Side-chain chemistry of a minibinder modelled against a COQ10 START domain protein

A surface that mixes hydrophobic side chains, basic groups and exposed backbone poses a chemical problem: a binder must shield the greasy parts from water without leaving buried polar groups unpartnered. The surface examined here belonged to the coenzyme Q-binding protein COQ10 START domain-containing protein from Enterobacteriaceae. All complexes were computed and all binding outcomes predicted from them, with nothing measured.

Target sequence: MYVIFKPIQNRIDMAYIKYFISVPYSVEQMFNLVNDINSYTKFLPGCNVSKILEKNNNELIAEMNIVSNGIVRSLITHNFFINNKSISILLVKGPFKSFYGYWEFIPITSTVSRIEYSSHYEFKSIFIEKIFNHIFKNKYKNIITAFISRAHVIYGTYRIL

Starting binder, 63 residues: MSEIERIILESVEDMVEYYNEHIVNYDDDDDDSDEYKEEALKHLKDGLDYVLELYLEYLKQNQ

Folding the sequences together gives this model.
Amino acid sequence: MYVIFKPIQNRIDMAYIKYFISVPYSVEQMFNLVNDINSYTKFLPGCNVSKILEKNNNELIAEMNIVSNGIVRSLITHNFFINNKSISILLVKGPFKSFYGYWEFIPITSTVSRIEYSSHYEFKSIFIEKIFNHIFKNKYKNIITAFISRAHVIYGTYRIL
Amino acid sequence: MSEIERIILESVEDMVEYYNEHIVNYDDDDDDSDEYKEEALKHLKDGLDYVLELYLEYLKQNQ
């Protein structure tokens, strides 16, 4: 997993996150897991609200919350997806000046896939960046691991009871 | 003092230091001085607004 951080200065730099992993699950399984917004509260750390507000064949609007240290911040996303291939995420509401996230689902075999996630973001203020990261950084740096662990629970070949 | 109150106080300390460095002690003879200070003040204002939002939300949930 790549994380690009720059020191705080009097101007803000773009941050970049990239992560990839191969999993013993199909692209269909992994796409459906990531696109199932309503289930996020079951497994994502710090997420106590996650719901689809609007959806059609290739896009949705979602609301979710992150909770840390008694603080709740609401996020609203506009997601564009190509079934079993990709999910693009724009942040409509949040502490960012700009945010773009991207999931890609790449078949290796009919039962094995490679999952790639990347995002680019910039905060509105250097102070917002510092505060947000202090409060929430540990919550969201484990998000990809949470999705993989969830996949093992719902699709895994082991009996996890 | 709660962890969120401590984070807020540390953030205010950082903002005071930033104000002193970029507003009070910035070279006024620089041609771009007014534009530079205006941008620095925007960072401070947006940061203070965010701090206020966080504290009000914290109080609302811990009433």
């Amino acid at each position: 997993m790549y994380v690009i951080f720059k020191p705080i200065q009097n101007r803000i730099d773009m941050a970049y996150i990239k992560y990839f992993i191969s999993v013993p699950y199909s692209v269909e399984q992994m796409f459906n897991l990531v696109n199932d917004i309503n289930s996020y509260t079951k497994f994502l750390p710090g997420c106590n609200v996650s719901k689809i507000l609007e959806k059609n064949n290739n896009e949705l609007i979602a609301e979710m919350n992150i909770v840390s240290n008694g603080i709740v911040r609401s996020l609203i996303t506009h997601n564009f997806f190509i079934n079993n291939k990709s999910i693009s995420i724009l942040l409509v509401k949040g502490p960012f000046k700009s945010f773009y996230g991207y999931w890609e689902f790449i078949p290796i075999t009919s039962t094995v896939s490679r999952i790639e996630y990347s995002s680019h973001y910039e905060f509105k203020s250097i102070f917002i960046e510092k505060i947000f990261n202090h409060i929430f950084k540990n919550k969201y740096k484990n998000i990809i691991t949470a999705f993989i662990s969830r996949a093992h629970v719902i699709y895994g070949t082991y009996r996890i009871l | 003092m709660s962890e969120i109150e401590r984070i807020i106080l540390e953030s205010v300390e950082d903002m005071v230091e930033y104000y002193n460095e970029h507003i009070v002690n910035y070279d006024d003879d620089d041609d771009d001085s007014d534009e530079y200070k205006e941008e620095a003040l925007k960072h401070l204002k947006d940061g203070l607004d965010y701090v206020l939002e966080l504290y009000l939300e914290y109080l609302k949930q811990n009433q």

The binder presented two helices joined by a loop. On helix 1, Ile4, Ile7, Ser11, Met15 and Tyr18 covered target Ile71, Ile126, Phe127, Ile131, His134 and Ile135, while Asp14 paired with target Lys130. On helix 2, His43 hydrogen-bonded to the target backbone, Leu44 and Tyr50 added packing, and Glu53 paired with target Arg73. Each candidate was made from and compared with the template, the best design up to that point. Mutations, always in the binder, were carried forward only where stated.

Candidate 1 carried E3P and E57Y, and predicted binding deteriorated versus the template. Pro3 gave up the contact with target Asn69, while Tyr57 on helix 2 settled against target Val72. The binder shifted and its Glu53 lost the salt bridge to target Arg73, losses that the new packing apparently could not offset.

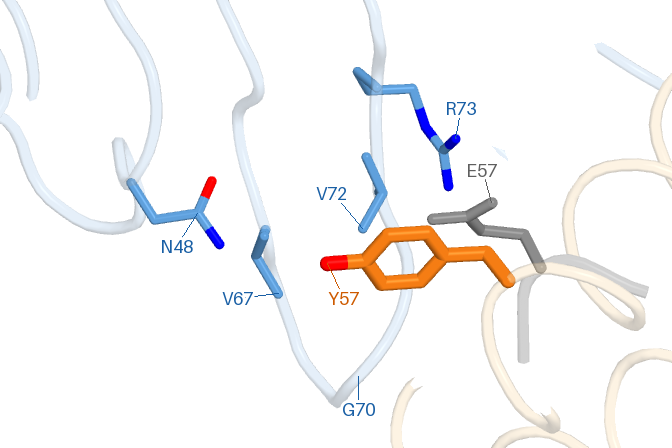
E57Y with target Gly70, Val72 and Arg73, showing the old side chain in gray, the new one in orange and target residues in blue. These views use one predicted model apiece and draw its polar contacts as dashes; some don't hold up in repeat predictions, and the text doesn't count them.

Computed affinity following D14N and E53A, in candidate 2, turned out far lower. The salt bridges to target Lys130 and Arg73 both disappeared. Asparagine resembles aspartate in shape but lacks its charge, and alanine offers neither reach nor charge, so lost ion pairing was the likely cause.

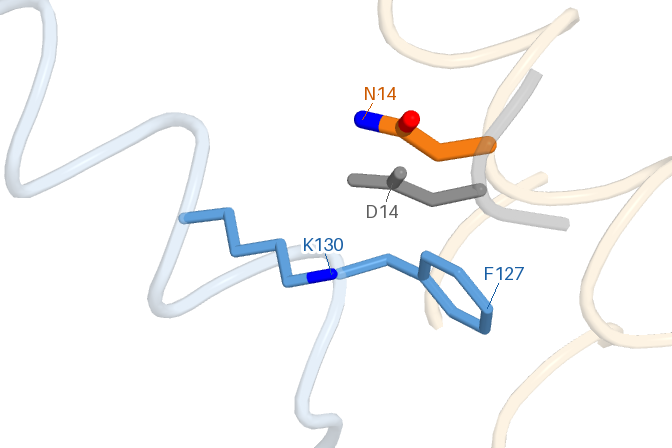
D14N with target Phe127 and Lys130.

Candidate 3, with I4H and Y50M, was examined for binding, and the prediction was near parity with the template. His4 still lay against target Ile71, and Met50 covered target Ile128 and Ile131 as tyrosine had. A flexible hydrophobic chain seemed able to stand in for the ring.

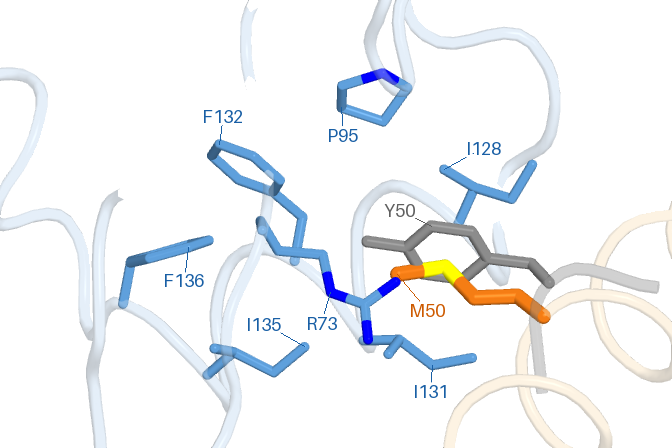
Y50M with target Ile128, Ile131, Phe132 and Ile135.

Candidate 4, the Y36F and E53Y variant, appeared a weaker binder when modelled. Binder position 36 remained marginal to the interface, but Tyr53 only grazed target Ser74 where glutamate had paired with Arg73. Binder Leu54 also left that arginine, suggesting that the cost arose around it.

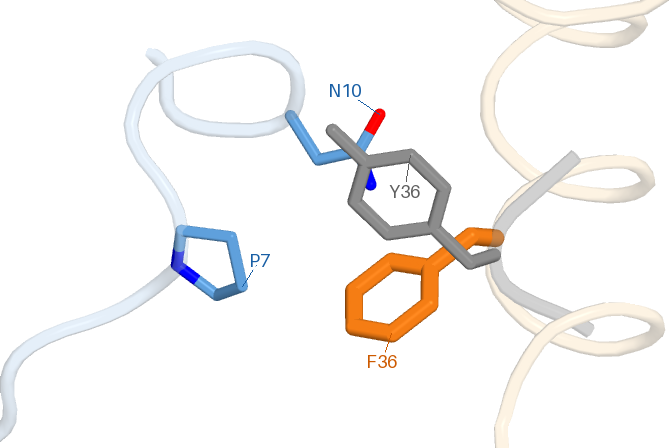
Y36F with target Pro7 and Asn10.

With D32F and H43Q, in candidate 5, predicted binding improved. Phe32 gave the loop a contact with target Lys6. Gln43 shed the packing made by histidine but retained hydrogen bonds with target Ser125 and Ile126, while target Arg73 exchanged its contacts with binder Glu53 and Leu54 for a hydrogen bond to Tyr50. Neither mutation could be credited alone, and both entered the template.

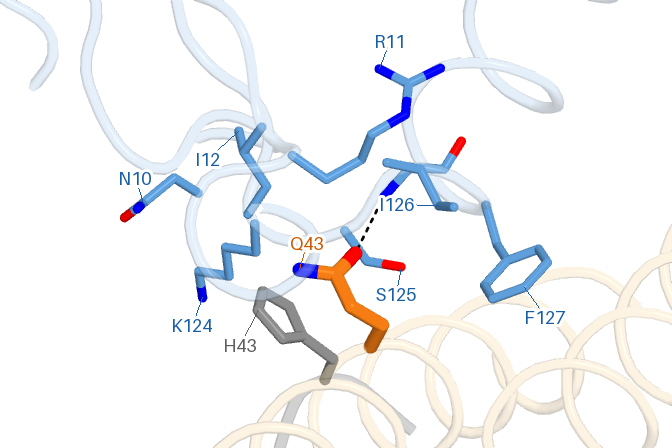
H43Q with target Asn10, Ser125, Ile126 and Phe127.

Predicted affinity after F32E and Q43Y, in candidate 6, was far lower. Glu32 let go of target Lys6, and Tyr43 rested on target Ser125 without the hydrogen bonds made by Gln43. The bulky ring probably fitted poorly against this stretch of backbone, and binder Tyr18 also lost its hold on target Ile8 and Ile126.

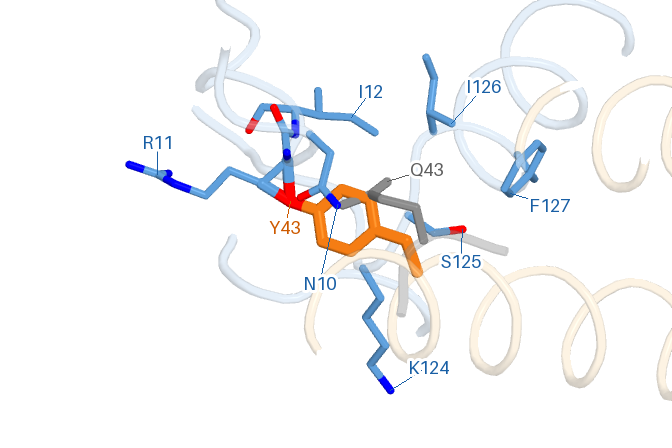
Q43Y with target Ser125, Ile126 and Phe127.

For candidate 7, bearing I4E and Y18S, the computed result was a large loss of binding. No reliable pose emerged, so only the former contacts could be read. Ile4 had lain against target Asn69, Ile71 and Ile135, and Tyr18 against target Ile8, Ile126 and Phe127. A carboxylate and a small hydroxyl side chain were presumably poor partners for these mostly nonpolar surfaces.

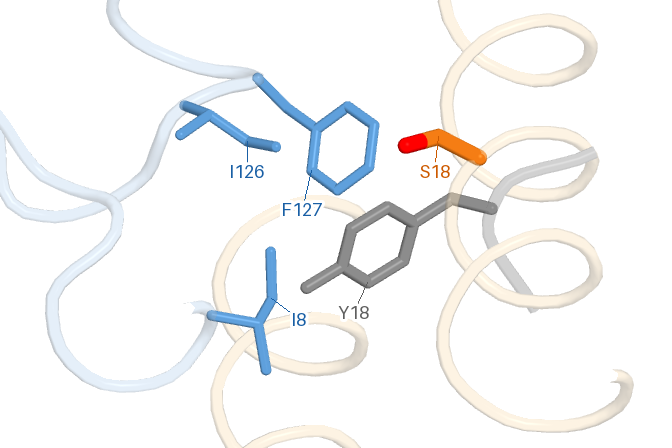
Y18S laid onto the template's pose, with target Ile8, Ile126 and Phe127.

Candidate 8, the E39Q and E53Q variant, seemed little different as a binder in the model. These helix 2 glutamates had only brushed target Ile8 and Arg73, respectively, and neither glutamine made a lasting contact. Glu53 had no salt bridge in this template, which may explain why its charge was dispensable here.

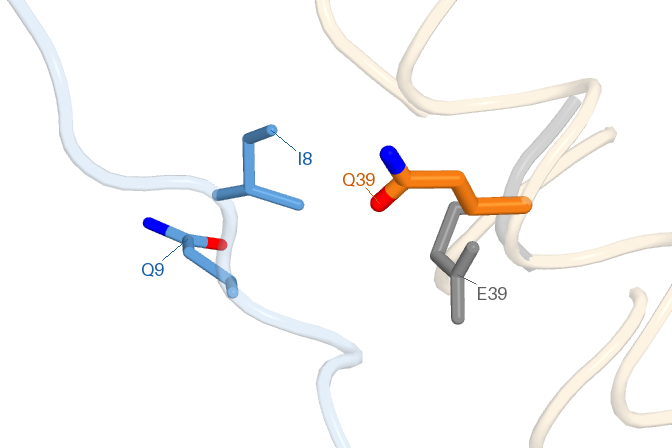
E39Q with target Ile8 and Gln9.

Candidate 9 carried I7V and F32Y, and predicted binding held roughly steady. The shorter Val7 kept target Ile131 and His134 but no longer reached Ile135, and Tyr32 came away from target Lys6. Neither lost contact appeared essential.

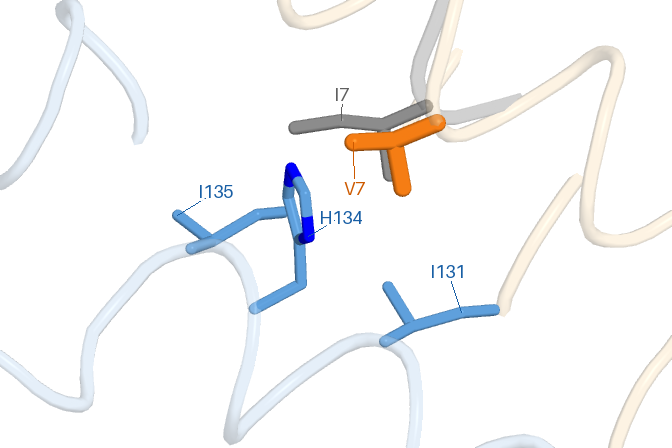
I7V with target Ile131, His134 and Ile135.

Expected affinity following Y36V and E39N, in candidate 10, was essentially unchanged. Tyr36 had leaned on target Lys6 and Ile8, and Glu39 had skimmed the latter, whereas the smaller replacements had no stable partners. The target's N-terminal segment thus seemed to contribute little.

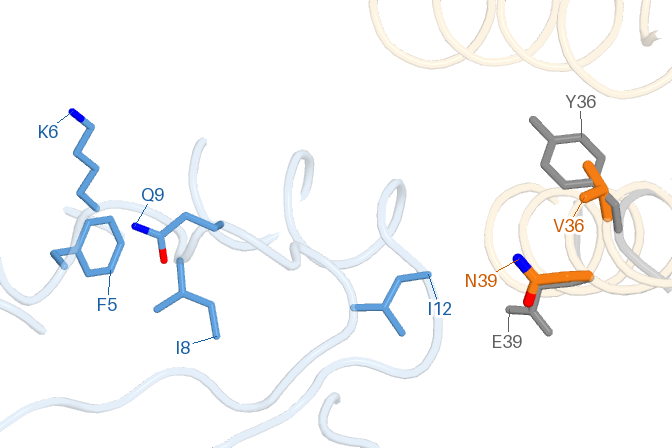
Y36V and E39N with target Lys6, Ile8 and Gln9.

When candidate 11, with D30F and E57N, was assessed, the prediction was a large loss of binding, and the complex could not be placed with confidence. In the template, loop residue Asp30 had paired with target Lys6. Glu57 had lain on target Ile71, hydrogen-bonded to the Val72 backbone and formed a salt bridge with Arg73, a combination that a shorter, neutral asparagine was unlikely to reproduce.

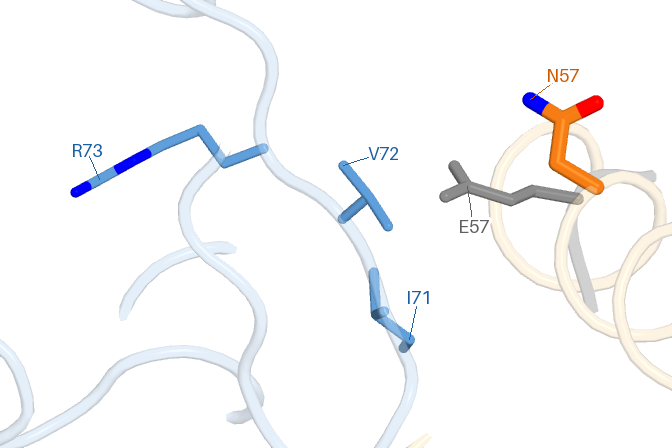
E57N with target Ile71, Val72 and Arg73.

Candidate 12, the E10P and S11D variant, was modelled as a much weaker binder. Asp11 kept the contact with target Ile131 and even gained a hydrogen bond to His134, while binder position 10 stayed outside the interface. Proline, which lacks a backbone amide hydrogen, may have disturbed helix 1, or the new charge may have been costly beside a hydrophobic residue.

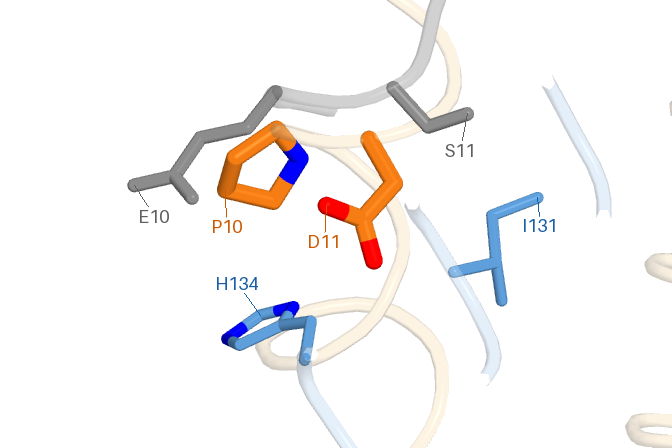
S11D and E10P with target Ile131 and His134.

With M15P and L44V, in candidate 13, predicted binding deteriorated sharply. Both new residues still touched target Phe127, although binder Tyr18 and Leu54 lost target Ile126 and Ile71, respectively. Proline within a helix and shorter side chains around the phenyl ring were both plausible causes.

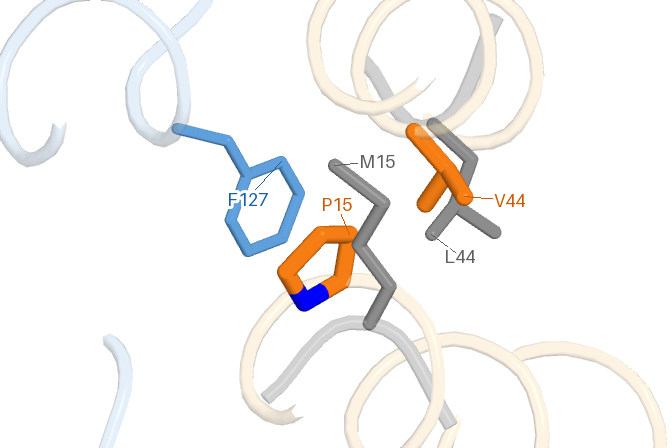
L44V and M15P with target Phe127.

Computed affinity after S33D and L54I, in candidate 14, turned out higher. Loop position 33 had no persistent contact before or after, and Ile54 met target Ile71 and Ile135 just as leucine had. The altered branching may have fitted better, but the contacts did not explain the gain. Both mutations were carried forward.

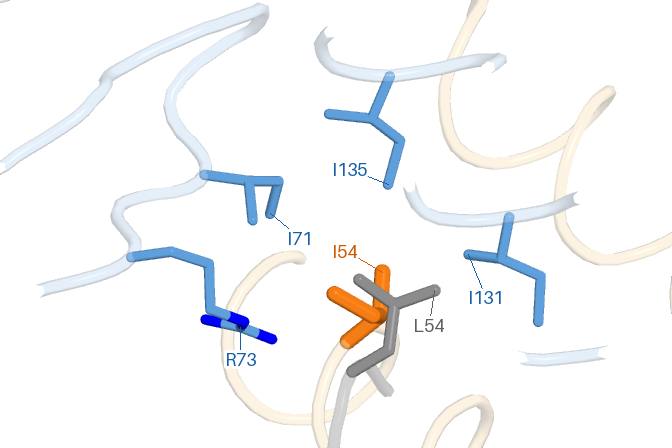
L54I with target Ile71, Arg73, Ile131 and Ile135.

For candidate 15, bearing D30E and E53K, the predicted result was a large loss of binding. Neither new side chain engaged the target, but the binder moved, separating its Ile4 from target Asn69 and Ile135 and breaking the backbone hydrogen bond from its Gln43 to target Ser125. Since neutral Gln53 had been tolerated, repulsion between lysine and target Arg73 was a reasonable inference.

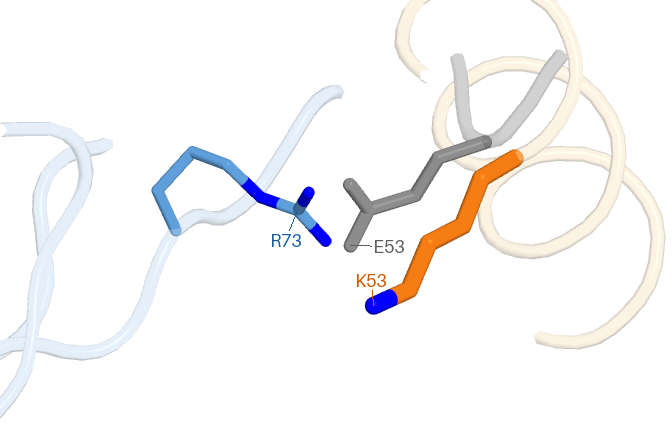
E53K with target Arg73.

Candidate 16, the F32D and V51A variant, appeared a stronger binder when modelled. Phe32 had by then lost its target contact, and the restored aspartate made none. Ala51 on helix 2, like valine, only grazed target Ile131, but binder Ile7 gained packing on that residue and Ile54 on target Arg73. A small, helix-favoring alanine may have let its neighbours settle closer, though its effect was not isolated. This candidate became the template.

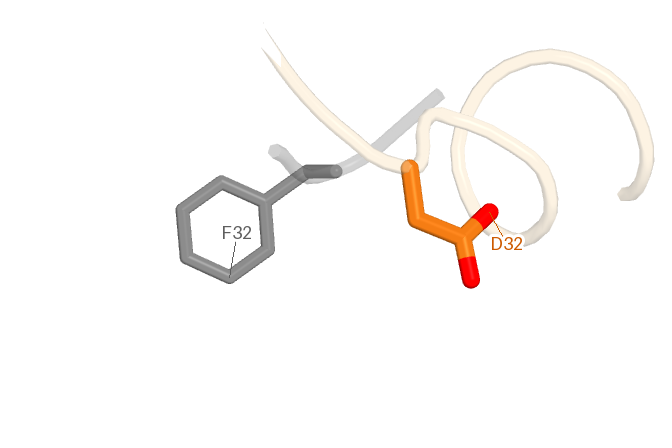
F32D with the earlier binder laid onto the new pose and no target residue near enough to draw.

Candidate 17 carried I4V and E57R, and predicted binding deteriorated greatly. Val4 kept target Ile71 but lost Asn69 and Ile135. Arg57 forfeited the hydrogen bond to target Val72 and the salt bridge with Arg73, which it would be expected to repel. Binder Ile54 lost its packing too, suggesting that this whole end of the interface had loosened.

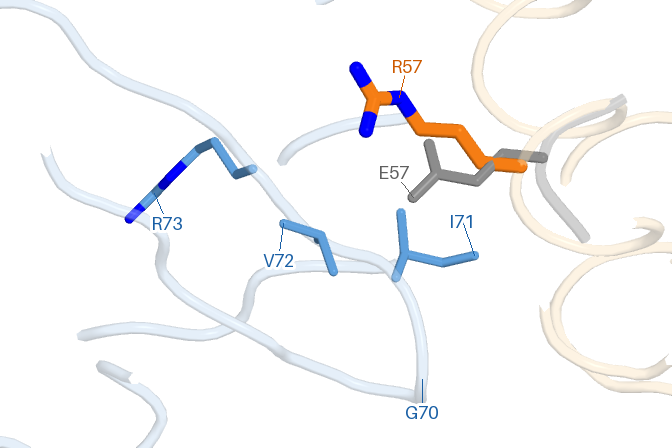
E57R with target Gly70, Ile71, Val72 and Arg73.

Predicted affinity following L44W and G47K, in candidate 18, was far lower, and no dependable pose was obtained. On helix 2, Leu44 had rested on target Phe127, and Gly47 had sat just within reach of target Ser125, Phe127, Ile128 and Ile131. So close an approach probably left too little room for the larger side chains.

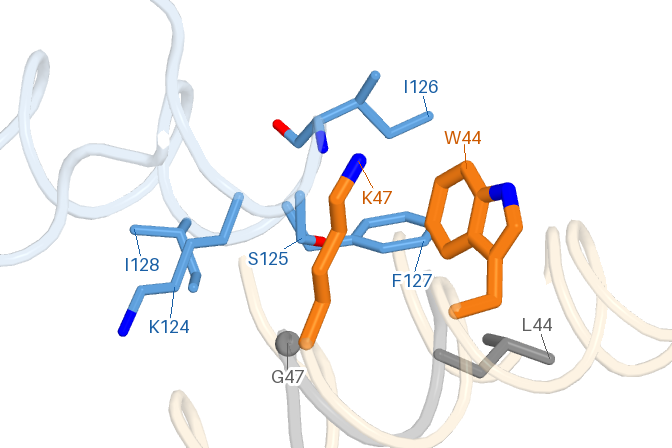
G47K and L44W laid onto the template's pose, with target Ser125, Phe127 and Ile128.

Candidate 19, with D14G and E57P, was examined for binding, and the computed result was a large loss. Gly14 could not pair with target Lys130, and Pro57 kept none of the glutamate's contacts with target Ile71, Val72 and Arg73. Glycine and proline also tend to destabilize helices, which may have compounded the damage.

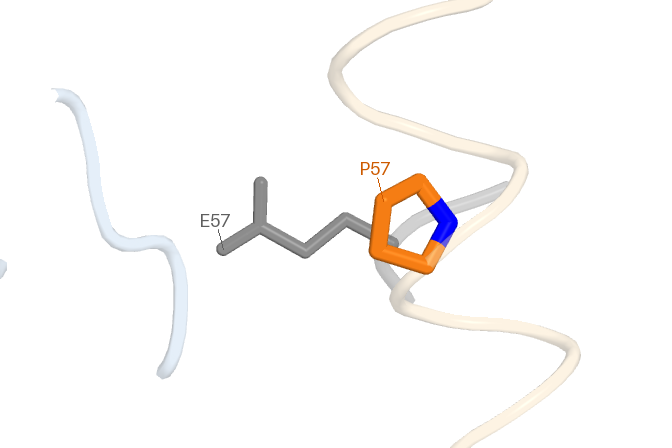
E57P with the earlier binder laid onto the new pose and no target residue near enough to draw.

The best design overall was candidate 16, which was predicted to bind far better than the starting design and had a confidently modelled interface. It differed from the start by S33D, H43Q, V51A and L54I, position 32 having returned to aspartate.

Final binder: MSEIERIILESVEDMVEYYNEHIVNYDDDDDDDDEYKEEALKQLKDGLDYALEIYLEYLKQNQ

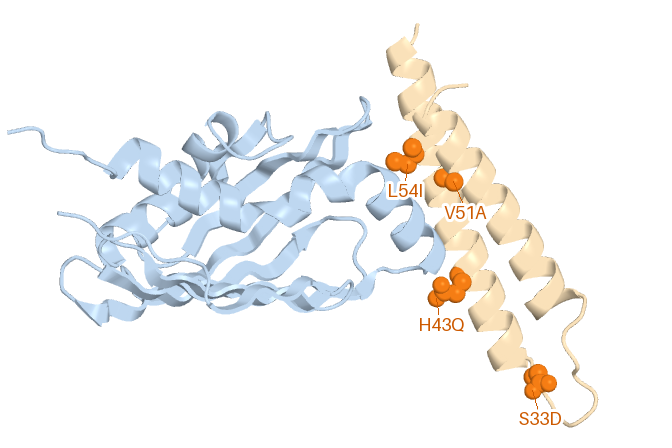
The final complex, with the target in pale blue, the binder in pale orange and side chains that differ from the start as orange spheres.

The predictions favored a hydrophobic centre with polar anchors at its edges, although mutations came in pairs and individual roles remained inferences. Binder Ile4, Ile7 and Ile54 supplied branched aliphatic cover for target Ile71, Ile131 and Ile135. Binder Met15, Tyr18 and Leu44 surrounded target Phe127, and position 50 accepted tyrosine or methionine against target Ile128 and Ile131. Small residues were favored at binder positions 11, 47 and 51.

At the edges, the models favored acidic binder residues at position 14, facing target Lys130, and at position 57, facing target Arg73 and the Val72 backbone, with glutamate or glutamine nearby at 53. Binder position 43 suited a hydrogen-bonding residue such as glutamine beside target Ser125 and Ile126, and binder Gln61 bonded to the backbone of target Gly70. Contacts with the target's N-terminal segment seemed largely dispensable. The predictions argued against proline in the helices, positive charge facing target Arg73, added bulk at binder positions 43, 44 and 47, and acidic or small polar replacements for the packing residues at 4 and 18.